The target is an ADP-ribose pyrophosphatase from Solitalea, possibly a single domain of it. The site is a largely helical patch of hydrophobic side chains, bordered by charged residues and a loop.

Target sequence: MKHKIRPSIVLLNNDSVLLMKYIYGGTEVYGLPGGNPEVGESLQQAVVRELKEELGLTIEIDDLLFVAETHRVEKQEVVVHNIFAGKIVAGVPVLNAIHTSALSAEWINVDDLDDKNLYPNIGAEIKILFGFGSSDRTTYLGNINQQWF

Starting minibinder, 75 residues: QPPQPISAIIDRNAGSLKEAVRAVIAEMRRHPEESLASVEELRRDRNLSPAARAFIERFGRLLALPIRGYIARNQ

The two are predicted to dock like this:
């Protein structure tokens, strides 16, 4: 059984969220930007580094919004997602194919998140939070129902 | 528009999680204090429909937290 920690970020532009698009076996999957920490990094440092490397973005990390677990039984793997709020302070998202396998970075309207195969699958939770503005409290979502790809 | 019980909104939209979430958010923005009270009552109600029970189990805590902040900011 492997346990991994994956920090990621919810970045807003108006009513849209920045997502990374992948295609696996002909299926589109949209993931939150982020990635695994390197030795010596905090989770926030990993997100800052990954956004710069993958998208050329300088970001500011705000509060931790969610902690969620995805369980992939056939790989005996659990990922503990640590999902931060934040904002872009410099740059425009430009995909760097050397540093990511994503096909594109896209602004997806919050109202369209339920139409996407999301990783982690927290579109409804993001919609609820955006409906009321930010919260200064972290929500532990537990083991979430992930559609695997 | 007058306040609606959160359970009634959920039950009216039992066939679509997307529409239930959208409709609940809309009601809570229109009537935040009444909706907060309704959510808190539903979290301890033993007689909910299956749809309302599932919705509150997944989202009840998440709904309550940000709505308190919204009320405070808009007073």
């Amino acid at each position: 059984m492997k346990h991994k920690i994956r920090p990621s970020i919810v970045l807003l532009n108006n009513d849209s969220v920045l997502l990374m698009k992948y295609i696996y076996g002909g299926t589109e999957v949209y993931g939150l930007p982020g990635g695994n920490p390197e030795v010596g990094e905090s989770l926030q440092q990993a997100v800052v580094r990954e956004l710069k490397e993958e998208l050329g973005l300088t970001i500011e990390i705000d509060d931790l919004l969610f902690v969620a677990e995805t369980h992939r039984v056939e790989k005996q793997e659990v990922v503990v997602h640590n999902i931060f709020a934040g904002k872009i302070v410099a740059g425009v998202p430009v995909l760097n194919a050397i540093h990511t396998s994503a096909l594109s970075a896209e602004w997806i309207n919050v109202d369209d998140l339920d139409d996407k195969n999301l990783y982690p699958n927290i579109g409804a939770e993001i919609k609820i939070l955006f409906g009321f503005g930010s919260s200064d409290r972290t929500t532990y979502l537990g083991n979430i129902n992930q559609q695997w790809f | 528009q007058p306040p609606q019980p959160i359970s009634a909104i959920i039950d009216r939209n039992a066939g679509s999680l997307k529409e239930a979430v959208r409709a609940v958010i809309a009601e809570m923005r229109r009537h935040p204090e009444e909706s907060l009270a309704s959510v808190e009552e539903l979290r301890r109600d033993r007689n909910l429909s299956p749809a309302a029970r599932a919705f509150i189990e997944r989202f009840g805590r998440l709904l309550a937290l940000p709505i308190r902040g919204y009320i405070a900011r808009n007073q």

All structures here are predicted, and every outcome is computed from their interfaces rather than measured. Each round alters the reference, the best binder so far, and substitutions carry forward only when they produce a new reference.

Problem 1. Binder Lys18, in helix 2, touches target Asp114 and forms a salt bridge with Asp115. What does changing lysine 18 to glutamate do?

Solution. It is predicted to destabilize the complex, and no reliable binding pose emerges. The two aspartates probably repel another acid.

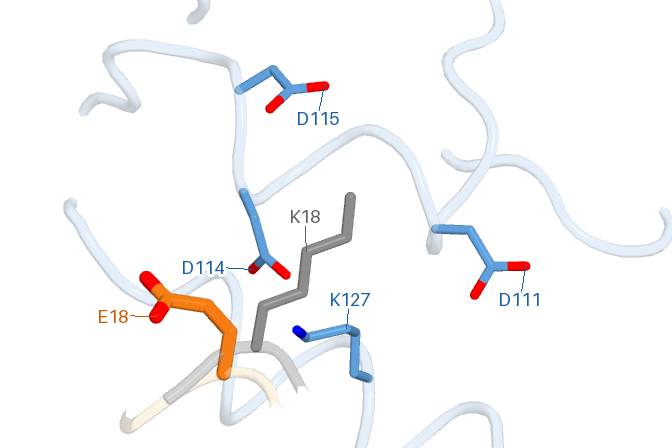
Lysine 18 to glutamate near target Asp114 and Asp115, with the old side chain gray, the new one orange and target residues blue. These views use one predicted model apiece and draw its polar contacts as dashes; the text counts only contacts that most of the models share.

Problem 2. Binder Met28, in helix 2, rests against target Phe132. How does methionine 28 to glycine fare?

Solution. This substitution is predicted to stabilize the complex greatly, giving a new reference. Gly28 only grazes Phe132. Removing bulk may let the helix settle better, though the contacts alone do not explain the gain.

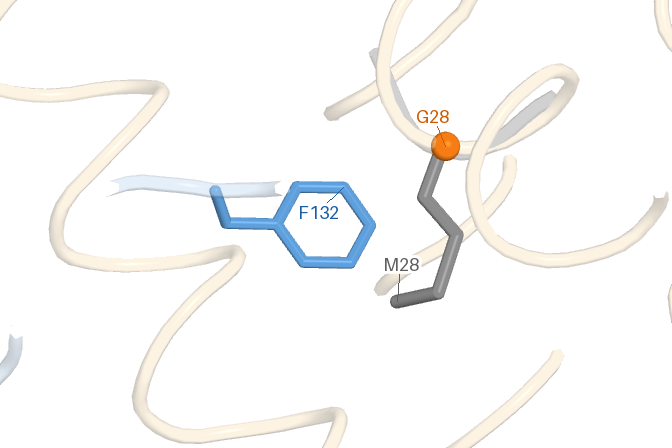
Methionine 28 to glycine beside target Phe132.

Problem 3. In helix 2, binder Ile25 meets target Lys127, Ile128, Gly131 and Phe132. What follows from isoleucine 25 to valine?

Solution. The change is predicted to destabilize the complex. Val25 keeps the other contacts but misses Lys127, suggesting that isoleucine's extra carbon provides useful reach.

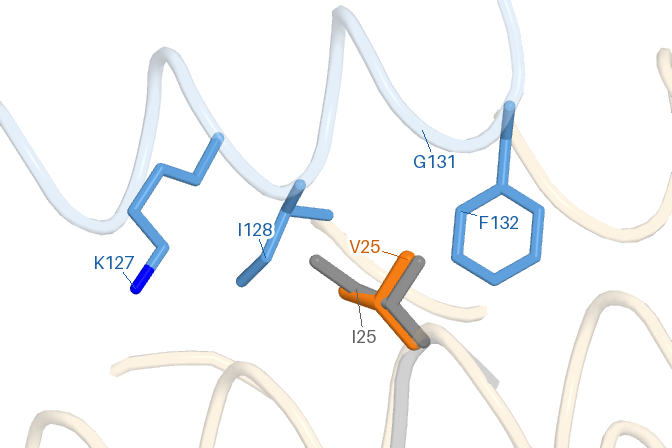
Isoleucine 25 to valine among target Lys127, Ile128, Gly131 and Phe132.

Problem 4. Binder Val21, also in helix 2, touches target Lys127 and Ile128. What about valine 21 to isoleucine?

Solution. Predicted stability is about the same, so the reference stands. Ile21 trades Ile128 for target Ala124, while binder Leu62 loses target Phe66. The added bulk seems merely to redistribute packing.

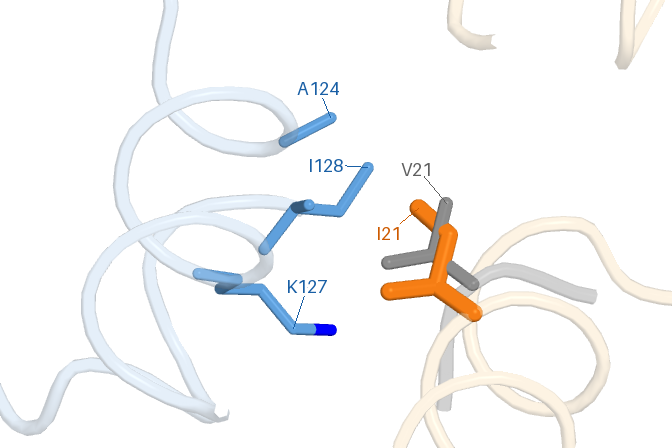
Valine 21 to isoleucine near target Ala124, Lys127 and Ile128.

Problem 5. From helix 4, binder Phe59 lies against target Ala124, Glu125 and Ile128. What is the effect of phenylalanine 59 to leucine?

Solution. Leucine is predicted to destabilize the complex severely, leaving the binder's placement uncertain. Although hydrophobic, it probably cannot cover this surface as the flat ring does.

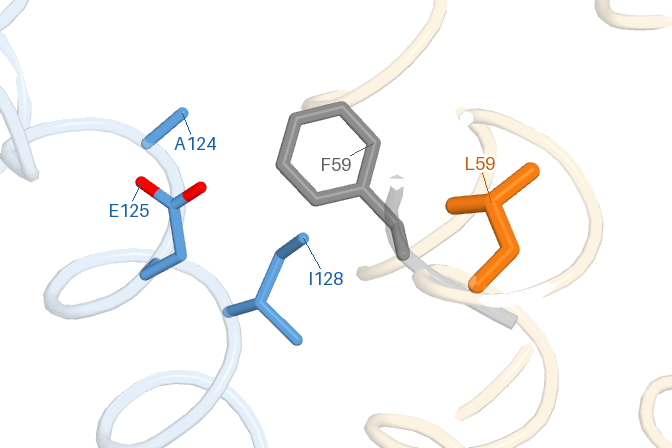
Phenylalanine 59 to leucine, overlaid on the earlier pose, with target Ala124, Glu125 and Ile128.

Problem 6. Binder Ile25 touches the patch around target Ile128. Binder Arg29 contacts target Phe132 and hydrogen-bonds to the Gly131 backbone, while binder Arg58, in helix 4, pairs with target Glu125. What happens with isoleucine 25 to valine, arginine 29 to methionine and arginine 58 to lysine together?

Solution. The trio is predicted to destabilize the complex greatly, and yields no dependable pose. Valine is already unfavorable alone, and methionine cannot donate arginine's hydrogen bond, but this round cannot apportion the loss.

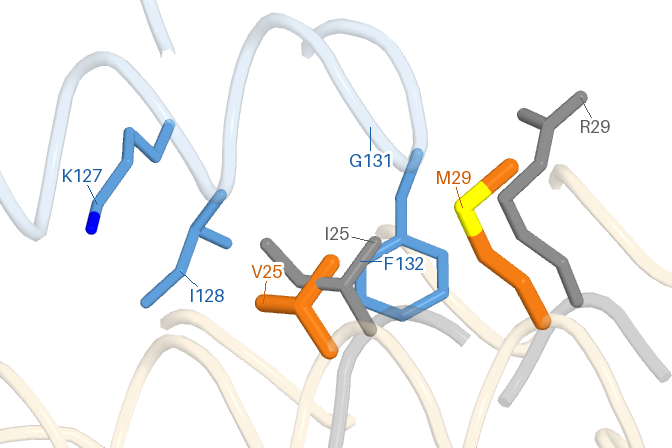
Isoleucine 25 to valine and arginine 29 to methionine, with target Lys127, Ile128, Gly131 and Phe132.

Problem 7. Binder Phe59 still covers target Ala124, Glu125 and Ile128. How does phenylalanine 59 to tyrosine compare?

Solution. Tyrosine is predicted to destabilize the complex sharply. It retains only Ala124, and binder Lys18, Val21 and Ile25 each lose a contact. The hydroxyl probably fits poorly here and shifts the binder.

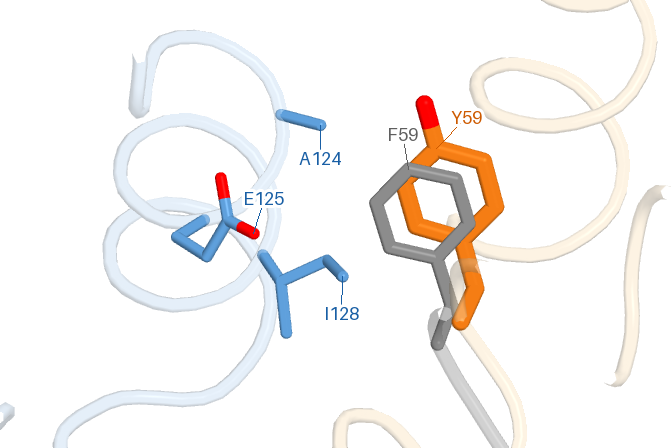
Phenylalanine 59 to tyrosine against target Ala124, Glu125 and Ile128.

Problem 8. Binder Pro66, within helix 4, contacts target Leu129 and Phe132. What comes of proline 66 to glutamine?

Solution. It is predicted to stabilize the complex and enters the reference. Gln66 keeps both contacts and adds target Ile128, which binder Val21 loses. Longer reach may help, as may restoring the helical backbone hydrogen bond that proline cannot donate.

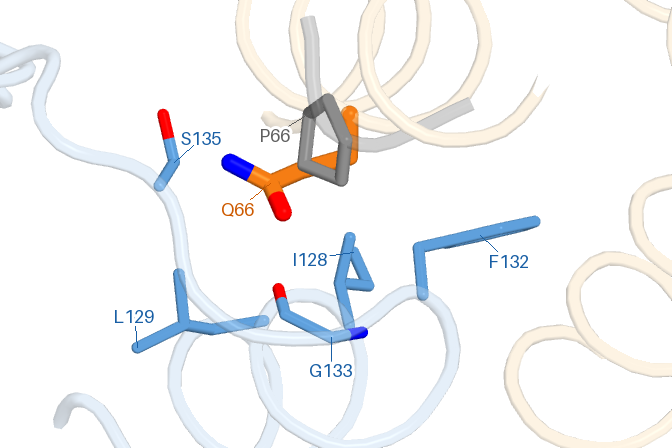
Proline 66 to glutamine near target Ile128, Leu129 and Phe132.

Problem 9. Binder Gln66 now touches target Ile128, Leu129 and Phe132. What does glutamine 66 to tryptophan bring?

Solution. Strong destabilization is predicted. Trp66 reaches the target's Phe66 and Ser135 but gives up Phe132, while binder Arg29 gains packing against target Gly131. The double ring may be too bulky to sit well.

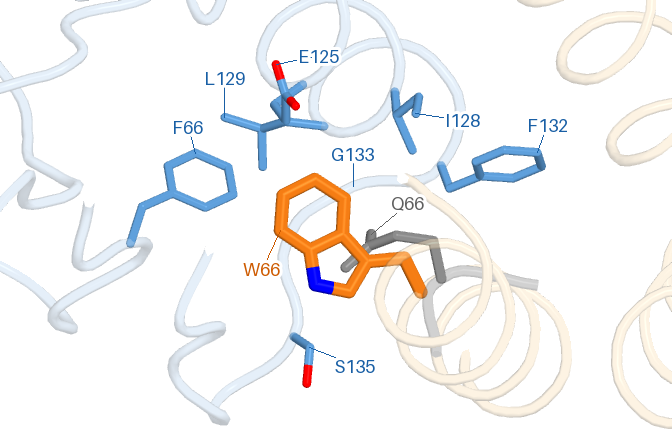
Glutamine 66 to tryptophan among target Phe66, Ile128, Leu129, Phe132 and Ser135.

Problem 10. With binder Gln66 against those same three hydrophobic residues, how does glutamine 66 to lysine fare?

Solution. Lysine is predicted to destabilize the complex greatly, and no trustworthy pose results. Burying a charge among nonpolar side chains is the likely cost.

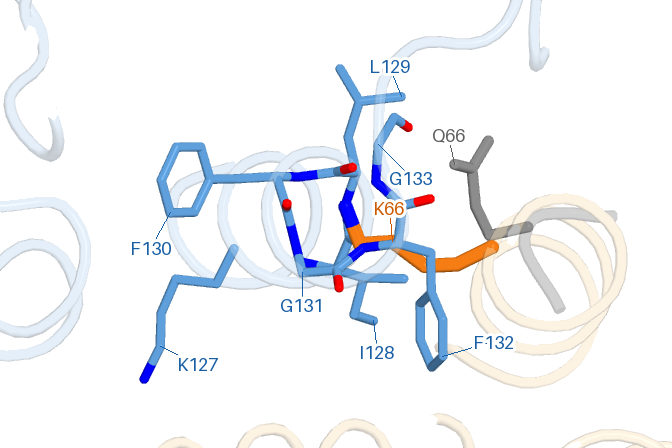
Glutamine 66 to lysine, overlaid on the earlier pose, near target Ile128, Leu129 and Phe132.

Problem 11. Binder Leu63, in helix 4, leans on target Ile128. What follows from leucine 63 to lysine?

Solution. The substitution is predicted to destabilize the complex severely. The binder cannot be placed with confidence, plausibly because a charged group now interrupts hydrophobic packing.

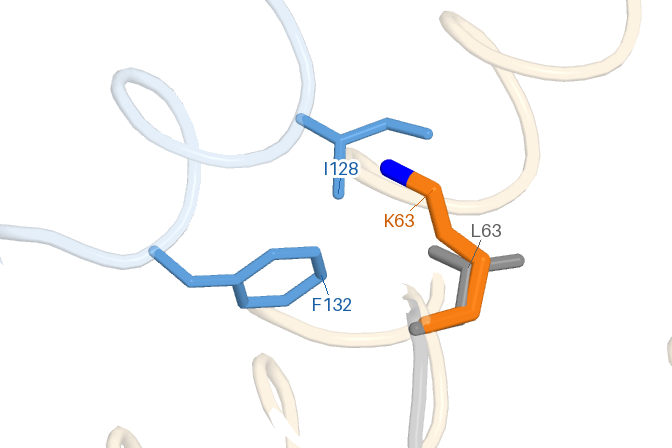
Leucine 63 to lysine, overlaid on the earlier pose, with target Ile128 and Phe132.

Problem 12. Binder Leu42, in helix 3, has no consistent contact with the target. What about leucine 42 to aspartate?

Solution. The complex is predicted to be about as stable as before, and the reference stays. Asp42 also makes no lasting contact, which probably explains the tolerance, although binder Gln66 loses target Ile128.

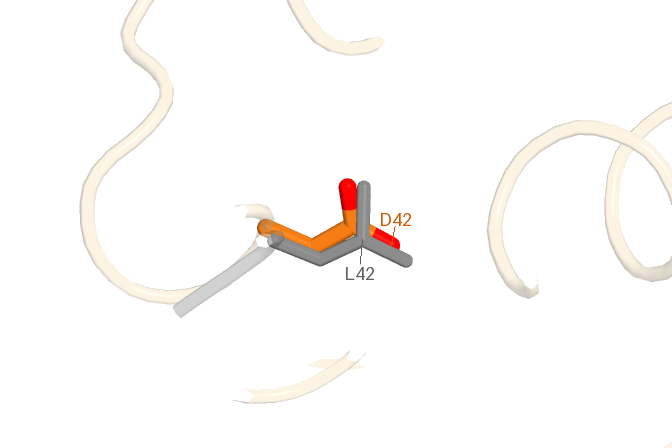
Leucine 42 to aspartate, with no target residue close enough to draw.

Problem 13. Binder Arg73, in helix 4, hydrogen-bonds to the backbone of target Phe132 and Ser134. What does arginine 73 to tyrosine do?

Solution. It is predicted to destabilize the complex greatly, with no convincing pose. Tyrosine probably cannot replace a long, flexible side chain that offers several donors to backbone carbonyls.

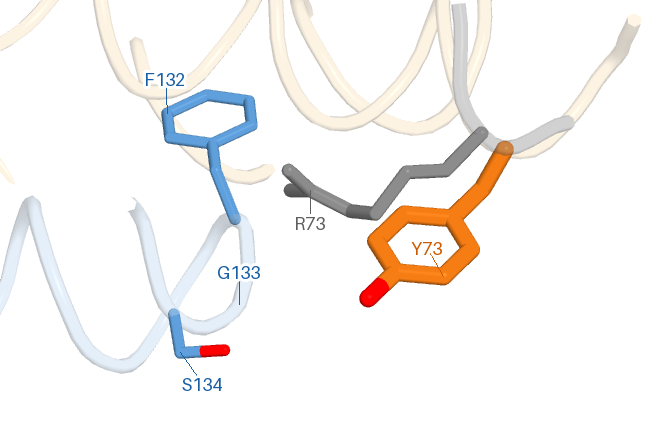
Arginine 73 to tyrosine, overlaid on the earlier pose, beside target Phe132, Gly133 and Ser134.

Problem 14. Binder Lys18 touches target Asp114, binder Gln66 meets target Ile128, Leu129 and Phe132, and the binder's terminal Gln75 has no regular partner. How do lysine 18 to phenylalanine, glutamine 66 to leucine and glutamine 75 to arginine fare together?

Solution. The combination is predicted to stabilize the complex and becomes the reference. Phe18 keeps Asp114, Leu66 adds target Ser134 and Ser135, and Arg75 remains unengaged. Binder Val21 regains target Ile128, and binder Leu65 gains target Ser135. Leucine plausibly suits this hydrophobic spot, but no single substitution can be credited.

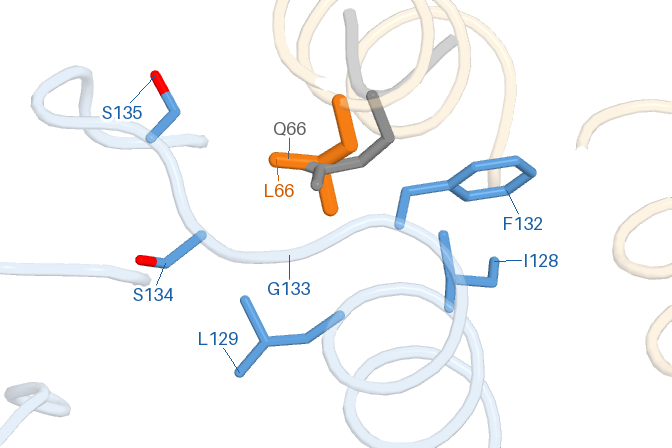
Glutamine 66 to leucine among target Ile128, Leu129, Phe132, Ser134 and Ser135.

Problem 15. Binder Phe18 rests on target Asp114. What is the effect of phenylalanine 18 to arginine?

Solution. Predicted stability is essentially unchanged, so Phe18 stays. Arg18 forms salt bridges with target Asp114 and Asp115, while binder Val21 loses target Ile128. The bridges may barely repay the lost packing and the cost of shedding water.

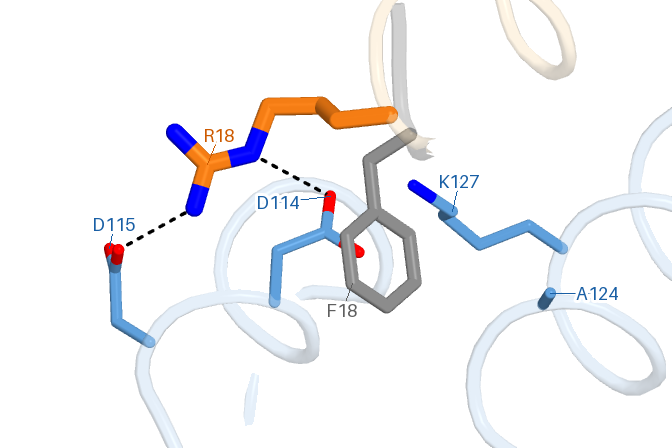
Phenylalanine 18 to arginine near target Asp114 and Asp115.

Problem 16. Binder Arg22, in helix 2, lies near another positive charge, target Lys127. What comes of arginine 22 to tyrosine?

Solution. This is predicted to destabilize the complex sharply, leaving the pose uncertain. The contacts do not explain why, since removing like charges would ordinarily be expected to help.

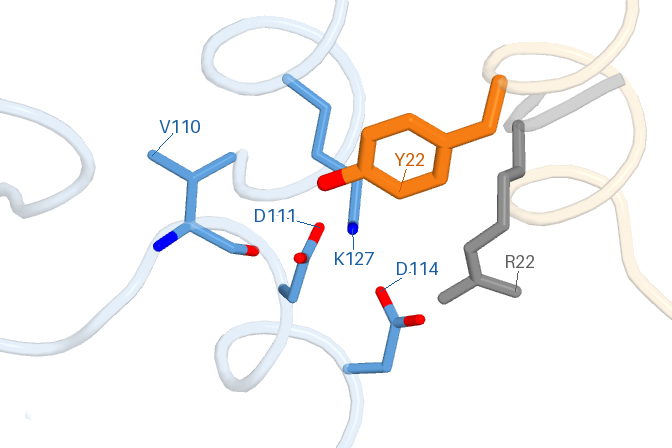
Arginine 22 to tyrosine, overlaid on the earlier pose, near target Asp111, Asp114 and Lys127.

Problem 17. Binder Arg58 forms a salt bridge with target Glu125. How does arginine 58 to aspartate fare?

Solution. Reversing the charge is predicted to destabilize the complex greatly, and no reliable pose remains. Attraction to Glu125 probably turns into repulsion.

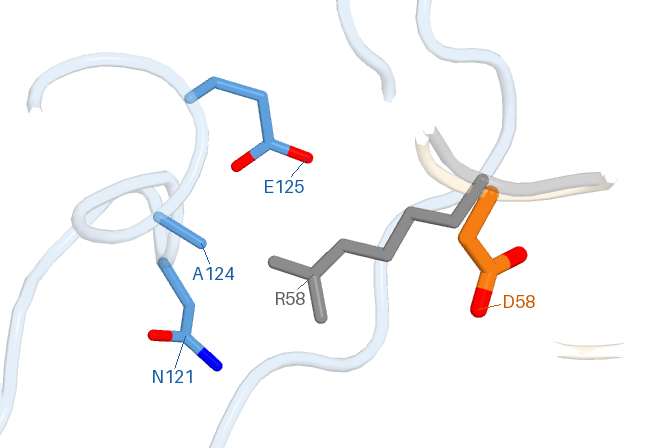
Arginine 58 to aspartate, overlaid on the earlier pose, with target Asn121, Ala124 and Glu125.

The best design comes from round 14 and is predicted to form a far more stable complex than the start. It carries methionine 28 to glycine, lysine 18 to phenylalanine, proline 66 to leucine (by way of glutamine) and glutamine 75 to arginine.

Final sequence: QPPQPISAIIDRNAGSLFEAVRAVIAEGRRHPEESLASVEELRRDRNLSPAARAFIERFGRLLALLIRGYIARNR

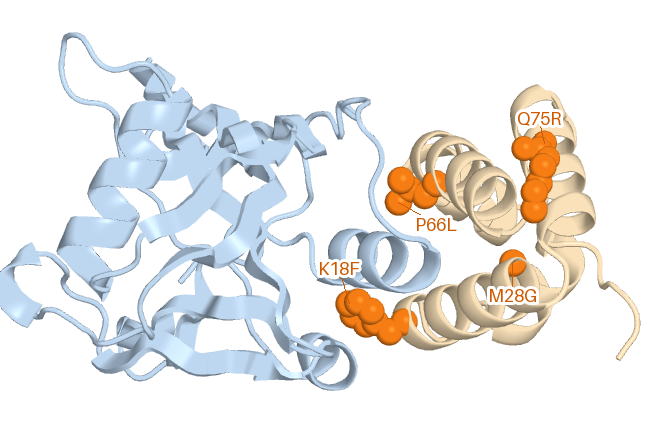
The final complex, with the target pale blue, the binder pale orange and side chains that differ from the start as orange spheres.

The predictions favor a binder whose helices 2 and 4 cover target Ile128, Leu129 and Phe132 with closely fitted, mostly hydrophobic side chains. On the binder, that means isoleucine at 25, phenylalanine at 59, leucine at 63 and a medium-sized, uncharged residue at 66, with glycine preferred over methionine at 28. Binder Leu62, Leu65, Ile67 and Tyr70 also contact the target but are untested.

Around this core, the predictions favor keeping the binder's arginines: Arg58 for target Glu125, Arg73 for the target backbone, Arg22 for unclear reasons, and possibly Arg29, which is never changed alone. Binder positions 18, 21 and 42 allow some latitude. The changes to avoid are acids at 18 or 58, lysine at 63 or 66, tryptophan at 66, and even modest changes of shape at 25 or 59.